The binder covers a mostly helical surface of the cell division protein SepF from Frankiaceae. Nonpolar side chains and small residues form a patch there, bordered by a tyrosine, several arginines and an aspartate.

Target sequence: MSDDASPDEEALVFEVADYGDAHHAITAYRENGVVIVDYRAADEATQRRVADICTGASLARGFSPFRLATGVYFLTTGRFPTRTERQKFRD

Starting design, an 87-residue minibinder: KKKKKKKGKKKEEKLEFNKLFIETYLIYYAEALKRFRKKRKSGDDDDDDDDDQEELFKTLKKRLKDYKKLMPKEFEEAMKIVKEALK

Backbone model:
């Protein structure tokens, strides 16, 4: 375990099935830092809205969201996802 | 009809979902717009990924039109809130 960021790194994973879950995840993003939003369990209409709000929240902070997998976004404060974070959701 | 609950939504939360969603979306859209305007003005451009972000922003702008058609009253109310927040 040689990665400094390996505890890493606190990218909390928020499983989102409805907008209330998404709002919680986005609030955590704004207040704390990087988060992972997994909205694969949401229905199709909700998934689109969640993806849009994640994109908006990232752009509001000056970043683009990273797509870790279909239906899983990494919202950043400036760092890239770690190898562990990417491998957790690898297609 | 017996499958309505299985659509993955509680019926009373549909209306709350639309309202909360559009208010939050417009707030973030407005903040992103304000950030892009500041960037152009300040000339700070170690952010050469502006082109990628501009594409995402255009997508958000296009989506606004869809959401305005889908929930026009909620959109108007949210716009008032966002305009007050931006002055």
């Amino acid at each position: 375990m040689s990665d400094d960021a390996s505890p890493d790194e606190e990218a909390l994973v928020f499983e989102v099935a409805d907008y209330g879950d998404a709002h919680h995840a986005i609030t955590a993003y704004r207040e704390n830092g990087v988060v992972i939003v997994d909205y694969r369990a949401a229905d199709e209409a909700t998934q689109r809205r969640v993806a849009d709000i994640c994109t908006g929240a990232s752009l509001a902070r000056g970043f683009s969201p990273f797509r870790l997998a279909t239906g899983v976004y990494f919202l950043t404060t400036g760092r890239f996802p770690t190898r562990t974070e990417r491998q957790k959701f690898r297609d | 009809k017996k499958k309505k609950k299985k659509k993955g939504k509680k019926k009373e939360e549909k209306l709350e979902f639309n309202k909360l969603f559009i208010e939050t979306y417009l707030i973030y859209y407005a903040e992103a717009l304000k950030r892009f305007r500041k960037k152009r003005k300040s000339g700070d451009d170690d952010d050469d990924d502006d082109d990628d972000q501009e594409e995402l922003f255009k997508t958000l702008k296009k989506r606004l039109k869809d959401y305005k058609k889908l929930m026009p009253k909620e959109f108007e109310e949210a716009m008032k809130i966002v305009k007050e927040a931006l002055k």

The structures and binding effects described here, however plausible, are computed rather than measured.

The binder's first helix runs from target Y19 across I53 to A60, while its second lies along target D52, T55 and L59. Each round mutates the baseline, meaning the best design so far, and only an improvement is carried forward.

Round 1. Would a variant with Y28->T and Q53->V outcompete the baseline for the target?

Result: No, it is predicted to lose badly. Binder Y28 covers target I26, R30, G56, A57 and A60, and binder Q53 hydrogen-bonds to the backbone of target G62. With both shortened, no reliable binding arrangement emerges. Either mutation could be responsible.

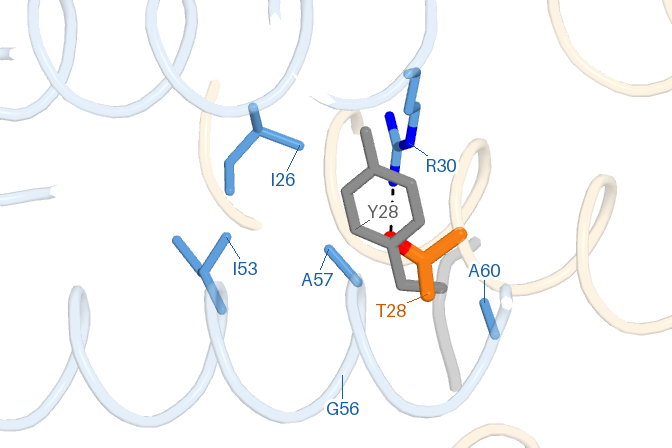
Y28->T, with the old side chain gray, the new one orange, and target residues including I26, R30 and A57 blue. Only one of the repeated predictions is pictured each time, with dashes for its possible hydrogen bonds; some don't hold up in repeat predictions, and the text doesn't count them.

Round 2. Good or bad for binding: A32->G?

Result: Bad, by a wide predicted margin. Binder A32 rests against target L59, and the glycine variant cannot be placed with confidence. Glycine may loosen the helix in this particular sequence, but one small contact hardly explains so large a loss.

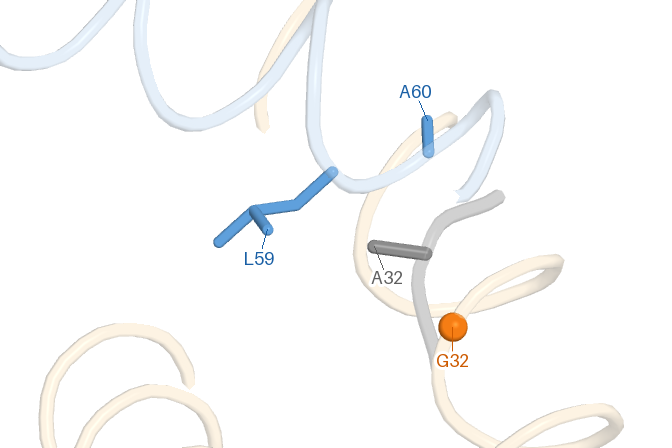
A32->G beside target L59 and A60.

Round 3. Would you expect the L70->R variant to bind less or more avidly than the baseline?

Result: Far less avidly, as modelled. Binder L70 only grazes target R49, yet the variant has no convincing fit. A new positive charge near that arginine may be repelled.

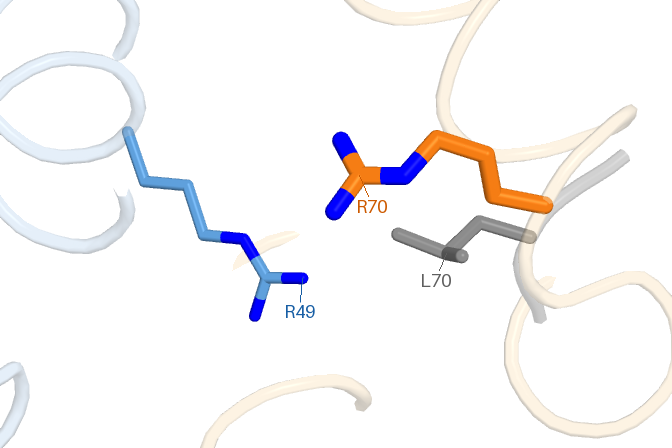
L70->R near target R49, with the variant laid onto the earlier design's pose.

Round 4. Do L56->F and Y67->R together damage binding?

Result: They do; predicted binding suffers greatly. Binder L56 nestles against target T55, L59 and S64, while binder Y67 leans on target R49 and hydrogen-bonds to D52. The variant yields no dependable complex. Crowding by phenylalanine and repulsion between arginines are both possible, and this round cannot separate them.

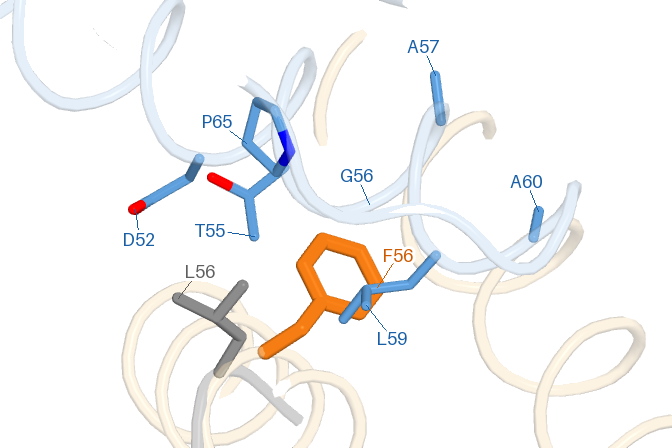
L56->F, overlaid on the earlier design's pose, near target T55, L59 and P65.

Round 5. Does E13->Y disrupt the binder's association with the target?

Result: Yes, computed association is severely disrupted. Binder E13 has no lasting contact with the target, yet the tyrosine variant's placement is uncertain. The contacts do not explain this.

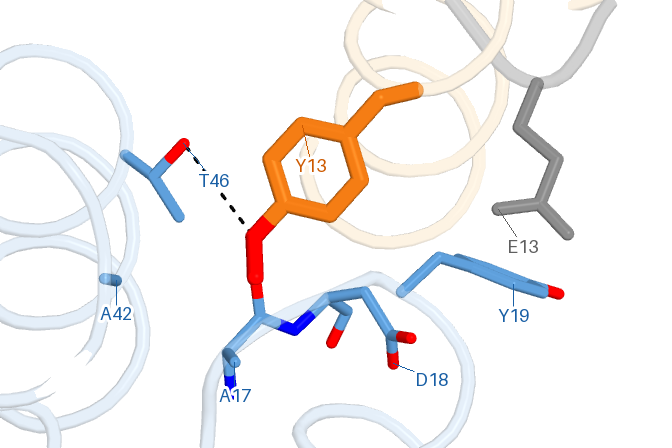
E13->Y with target A17, D18, Y19, A42 and T46.

Round 6. Would the F21->Y variant outcompete the baseline?

Result: No, it is expected to fall far behind. Binder F21 sits among target Y19, R49 and I53, and adding a hydroxyl leaves no credible docking. The site may have neither room nor a hydrogen-bond partner for that polar group.

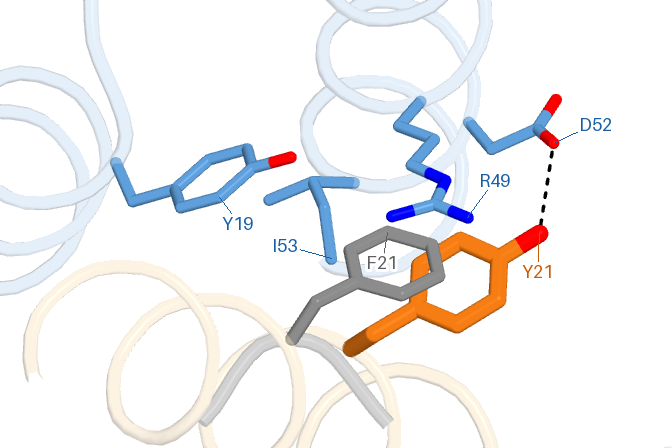
F21->Y among target Y19, R49, D52 and I53.

Round 7. Good or bad for binding: Y25->F?

Result: Good, in the prediction, so F25 joins the baseline. Binder Y25 lies against target D52 and I53 without hydrogen-bonding to either. Phenylalanine keeps the D52 contact and perhaps avoids the cost of burying an unpaired hydroxyl. Elsewhere, binder R63 now meets target R48, while binder E31 and L60 lose touch with target A60 and L59, respectively.

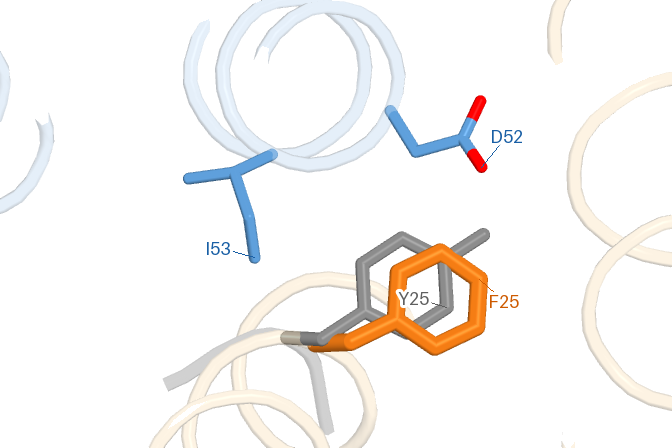
Y25->F against target D52 and I53.

Round 8. Can you tell whether a variant with T24->F and Y28->V binds less or more avidly than the baseline?

Result: About equally avidly, as predicted, so neither is kept. Binder position 24 gives up its hydrogen bond to target Y19 but reaches H23 and I26. Binder V28 retains only target G56 and A57 from the tyrosine's broad footprint. One side chain's growth may offset the other's shrinkage.

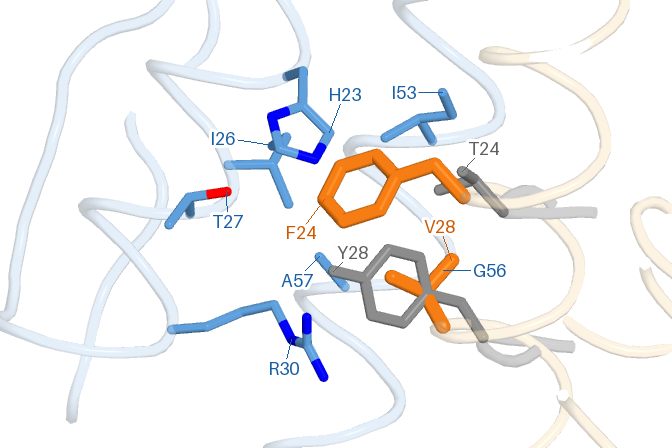
T24->F and Y28->V near target H23, I26, I53, G56 and A57.

Round 9. In your assessment, does A32->Q damage binding?

Result: It does; modelled binding suffers heavily. Alanine fits against target L59, whereas glutamine gives no trustworthy bound structure. The helices probably approach too closely here for a long side chain.

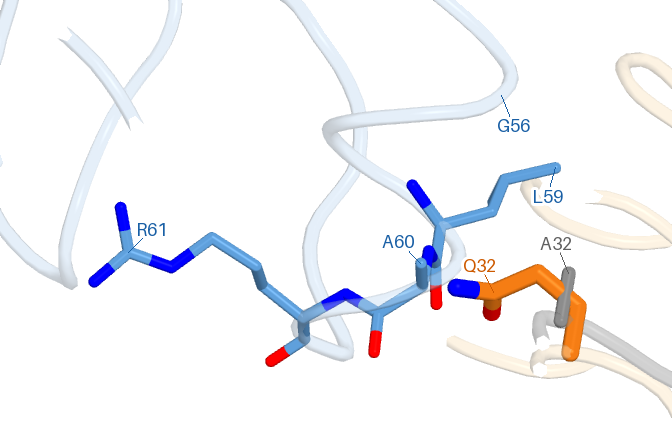
A32->Q, superimposed on the earlier design's pose, with target G56, L59, A60 and R61.

Round 10. Do N18->Y and L56->M disrupt association?

Result: Yes, predicted association is badly disrupted. Binder position 18 loses its hydrogen bond to target R49, and binder M56 keeps target T55 and L59 while trading S64 for P65. The binder shifts: its K10 gains a salt bridge to target D43, but its K14 nears the like-charged target R49, and its F21, T24 and F25 each lose packing. Neither mutation can be blamed alone.

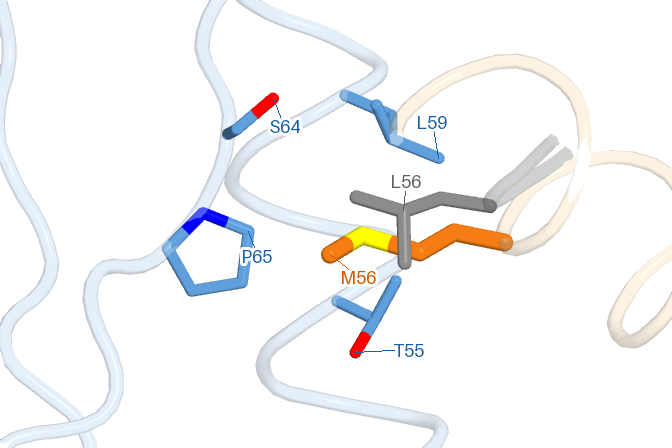
L56->M with target T55, L59, S64 and P65.

Round 11. Would the F21->L variant outcompete the baseline?

Result: No, it is predicted to lose by a long way. With leucine replacing the ring between target Y19, R49 and I53, no clear binding mode remains. Since tyrosine also fares poorly, this site seems to need phenylalanine's shape as well as its nonpolar character.

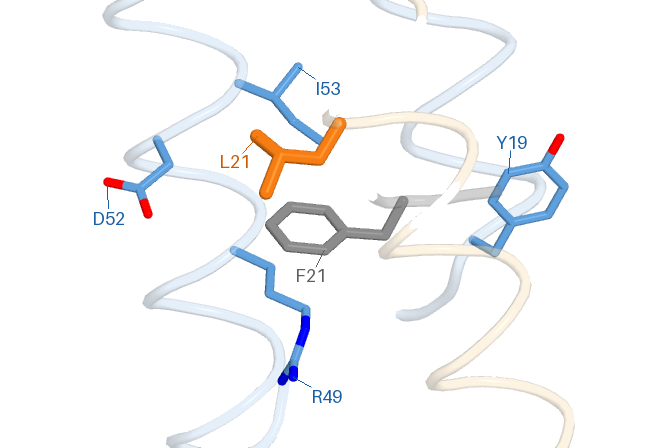
F21->L among target Y19, R49, D52 and I53.

Round 12. Good or bad for binding: F17->E with Y28->L?

Result: Good, as computed, and both enter the baseline. Binder E17 still lies against target Y19 and adds a hydrogen bond to its backbone. Binder L28 lets go of target I26 but keeps R30, I53, G56 and A57, a largely nonpolar surface suited to leucine. Binder Y67 slips off target R49. The gain could come from either mutation or both.

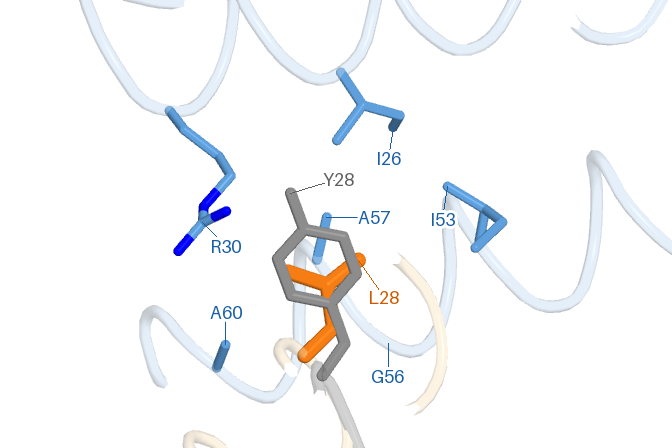
Y28->L facing target I26, R30, I53, G56, A57 and A60.

Round 13. Would you say the I27->V variant binds less or more avidly than the baseline?

Result: About equally avidly, by prediction. Either side chain merely brushes target R30, so trimming a carbon presumably matters little. The binder keeps I27.

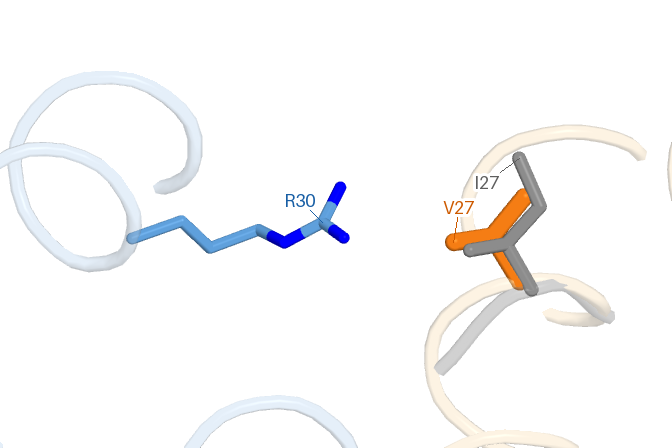
I27->V beside target R30.

Round 14. Does E17->R damage binding?

Result: It doesn't; predicted binding is stable, and E17 stays. Arginine loses the backbone hydrogen bond but still rests on target Y19, and binder Y67 regains target R49. This suggests that neither that bond nor the negative charge is essential.

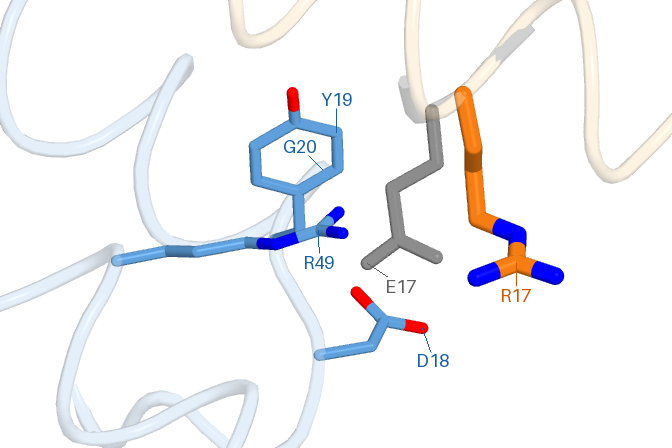
E17->R with target D18, Y19, G20 and R49.

Round 15. Do E17->Q and L28->R disrupt association?

Result: Yes, modelled association is strongly disrupted. Binder Q17 loses the hydrogen bond and scarcely reaches target Y19. Binder R28 loses target I53 and brings positive charge close to R30, while binder R35 and F57 also shed contacts. Repulsion is a likely contributor, though neither mutation is tested alone.

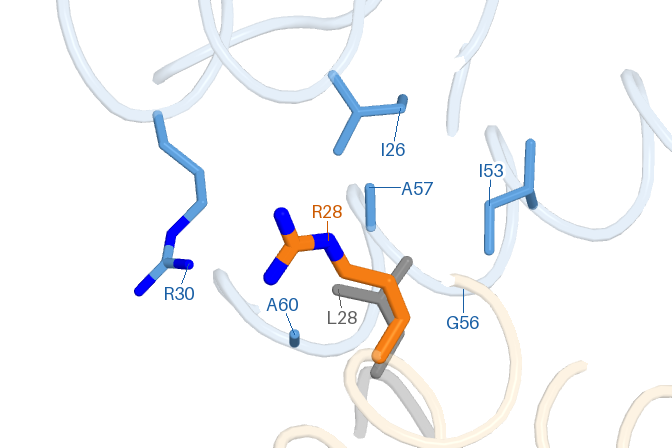
L28->R near target R30, I53, G56 and A57.

Round 16. Would the A32->S variant outcompete the baseline?

Result: Plausibly not; they look evenly matched in the prediction, and A32 stays. Serine keeps the contact with target L59 and hydrogen-bonds to the backbone of target G56 and A60. Those bonds may only repay the cost of taking its hydroxyl out of water.

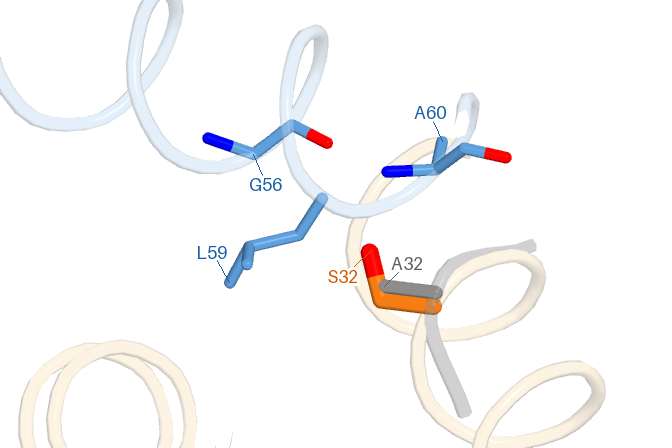
A32->S with target G56, L59 and A60.

Round 17. Good or bad for binding: L28->M with L56->E?

Result: Neither good nor bad, as computed, so the baseline stands. Binder M28 holds target R30, G56 and A57 but loses I53. Binder E56 leaves target T55, stays against L59 and hydrogen-bonds to S64, while binder E31 picks up target A60. Gains and losses may cancel.

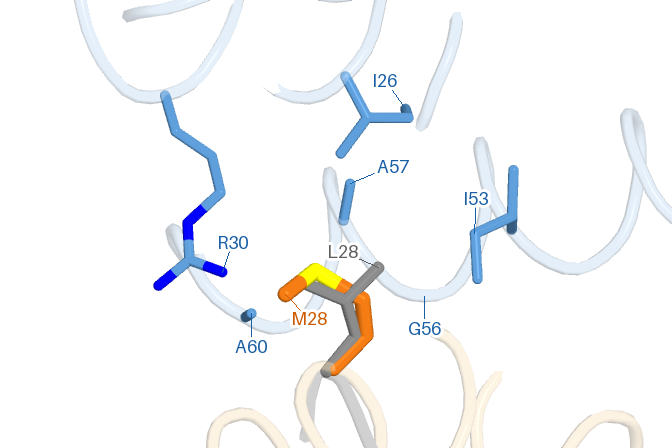
L28->M near target R30, I53, G56 and A57.

Round 18. On the present baseline, would A32->G make the design bind less or more avidly?

Result: More avidly, as predicted, and G32 is carried forward. Where alanine presses on target L59, glycine only skims L59 and A60. Binder L56 exchanges target T55 for P65, and binder R35 and L60 lose target G62 and D52, respectively. The same mutation fares very poorly in round 2, so the intervening changes at binder positions 17, 25 and 28 apparently alter its effect. Perhaps the helix can now settle differently, but the contacts give no clear reason.

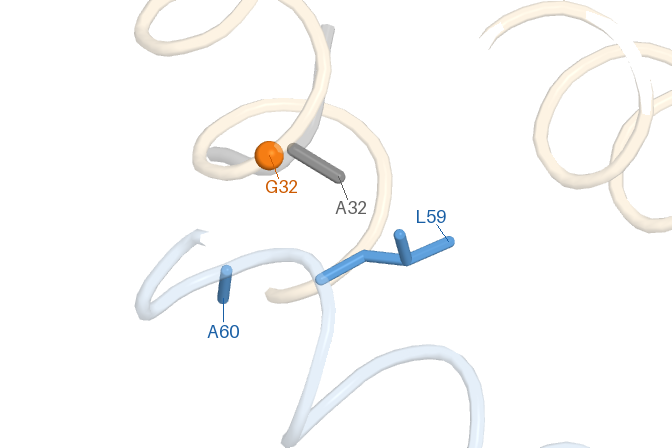
A32->G next to target L59 and A60.

Round 19. Do I27->V and A85->I disrupt association?

Result: No, predicted association is essentially unaffected, and neither is kept. Binder position 27 still just grazes target R30, and position 85, on the binder's third helix, makes no persistent contact before or after.

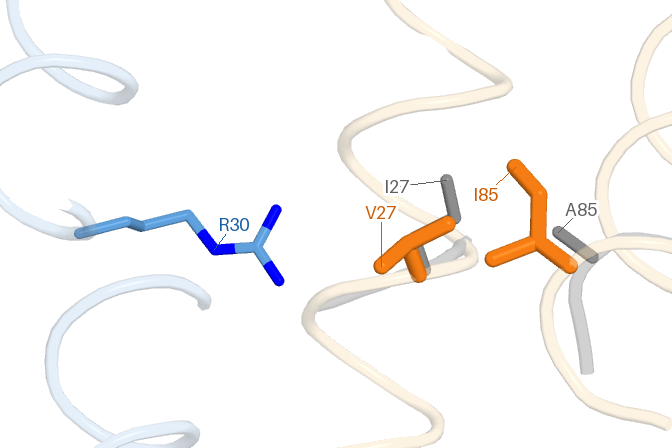
I27->V and A85->I, shown with target R30.

The best design is the baseline from round 18, carrying F17->E, Y25->F, Y28->L and A32->G. It is predicted to bind far better than the start, with a confidently modelled interface.

Final sequence: KKKKKKKGKKKEEKLEENKLFIETFLILYAEGLKRFRKKRKSGDDDDDDDDDQEELFKTLKKRLKDYKKLMPKEFEEAMKIVKEALK

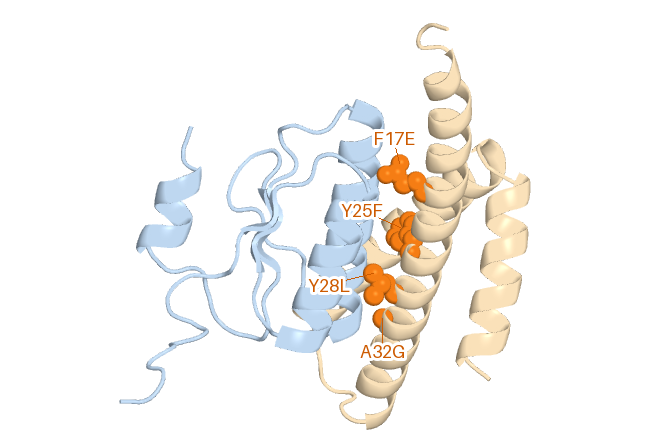
The final complex, with the target pale blue, the binder pale orange and side chains that differ from the start as orange spheres.

The predictions favor a nonpolar core on the binder's first helix: phenylalanine at 21 between target Y19, R49 and I53, phenylalanine at 25 against target D52 and I53, and leucine at 28 over target G56 and A57. Valine and methionine at 28 are tolerated, though only tested alongside other mutations. Binder position 32 should be small, with glycine favored only in the later background. Binder position 17 accepts a long side chain of either charge against target Y19.

Around this core, the favored design keeps hydrogen bonds from binder N18, T24, Q53 and Y67 to target R49, Y19, G62 and D52, respectively, and salt bridges from binder E31 and R63 to target R30 and D52. None of these residues is tested alone. Binder L56 and F57 cover target L59.

The predictions argue against tyrosine at binder positions 21 and 25, leucine at 21, a long side chain at 32 and, for unclear reasons, tyrosine at 13. Arginine at binder positions 28, 67 or 70, each near a target arginine, also appears only in variants expected to bind far worse.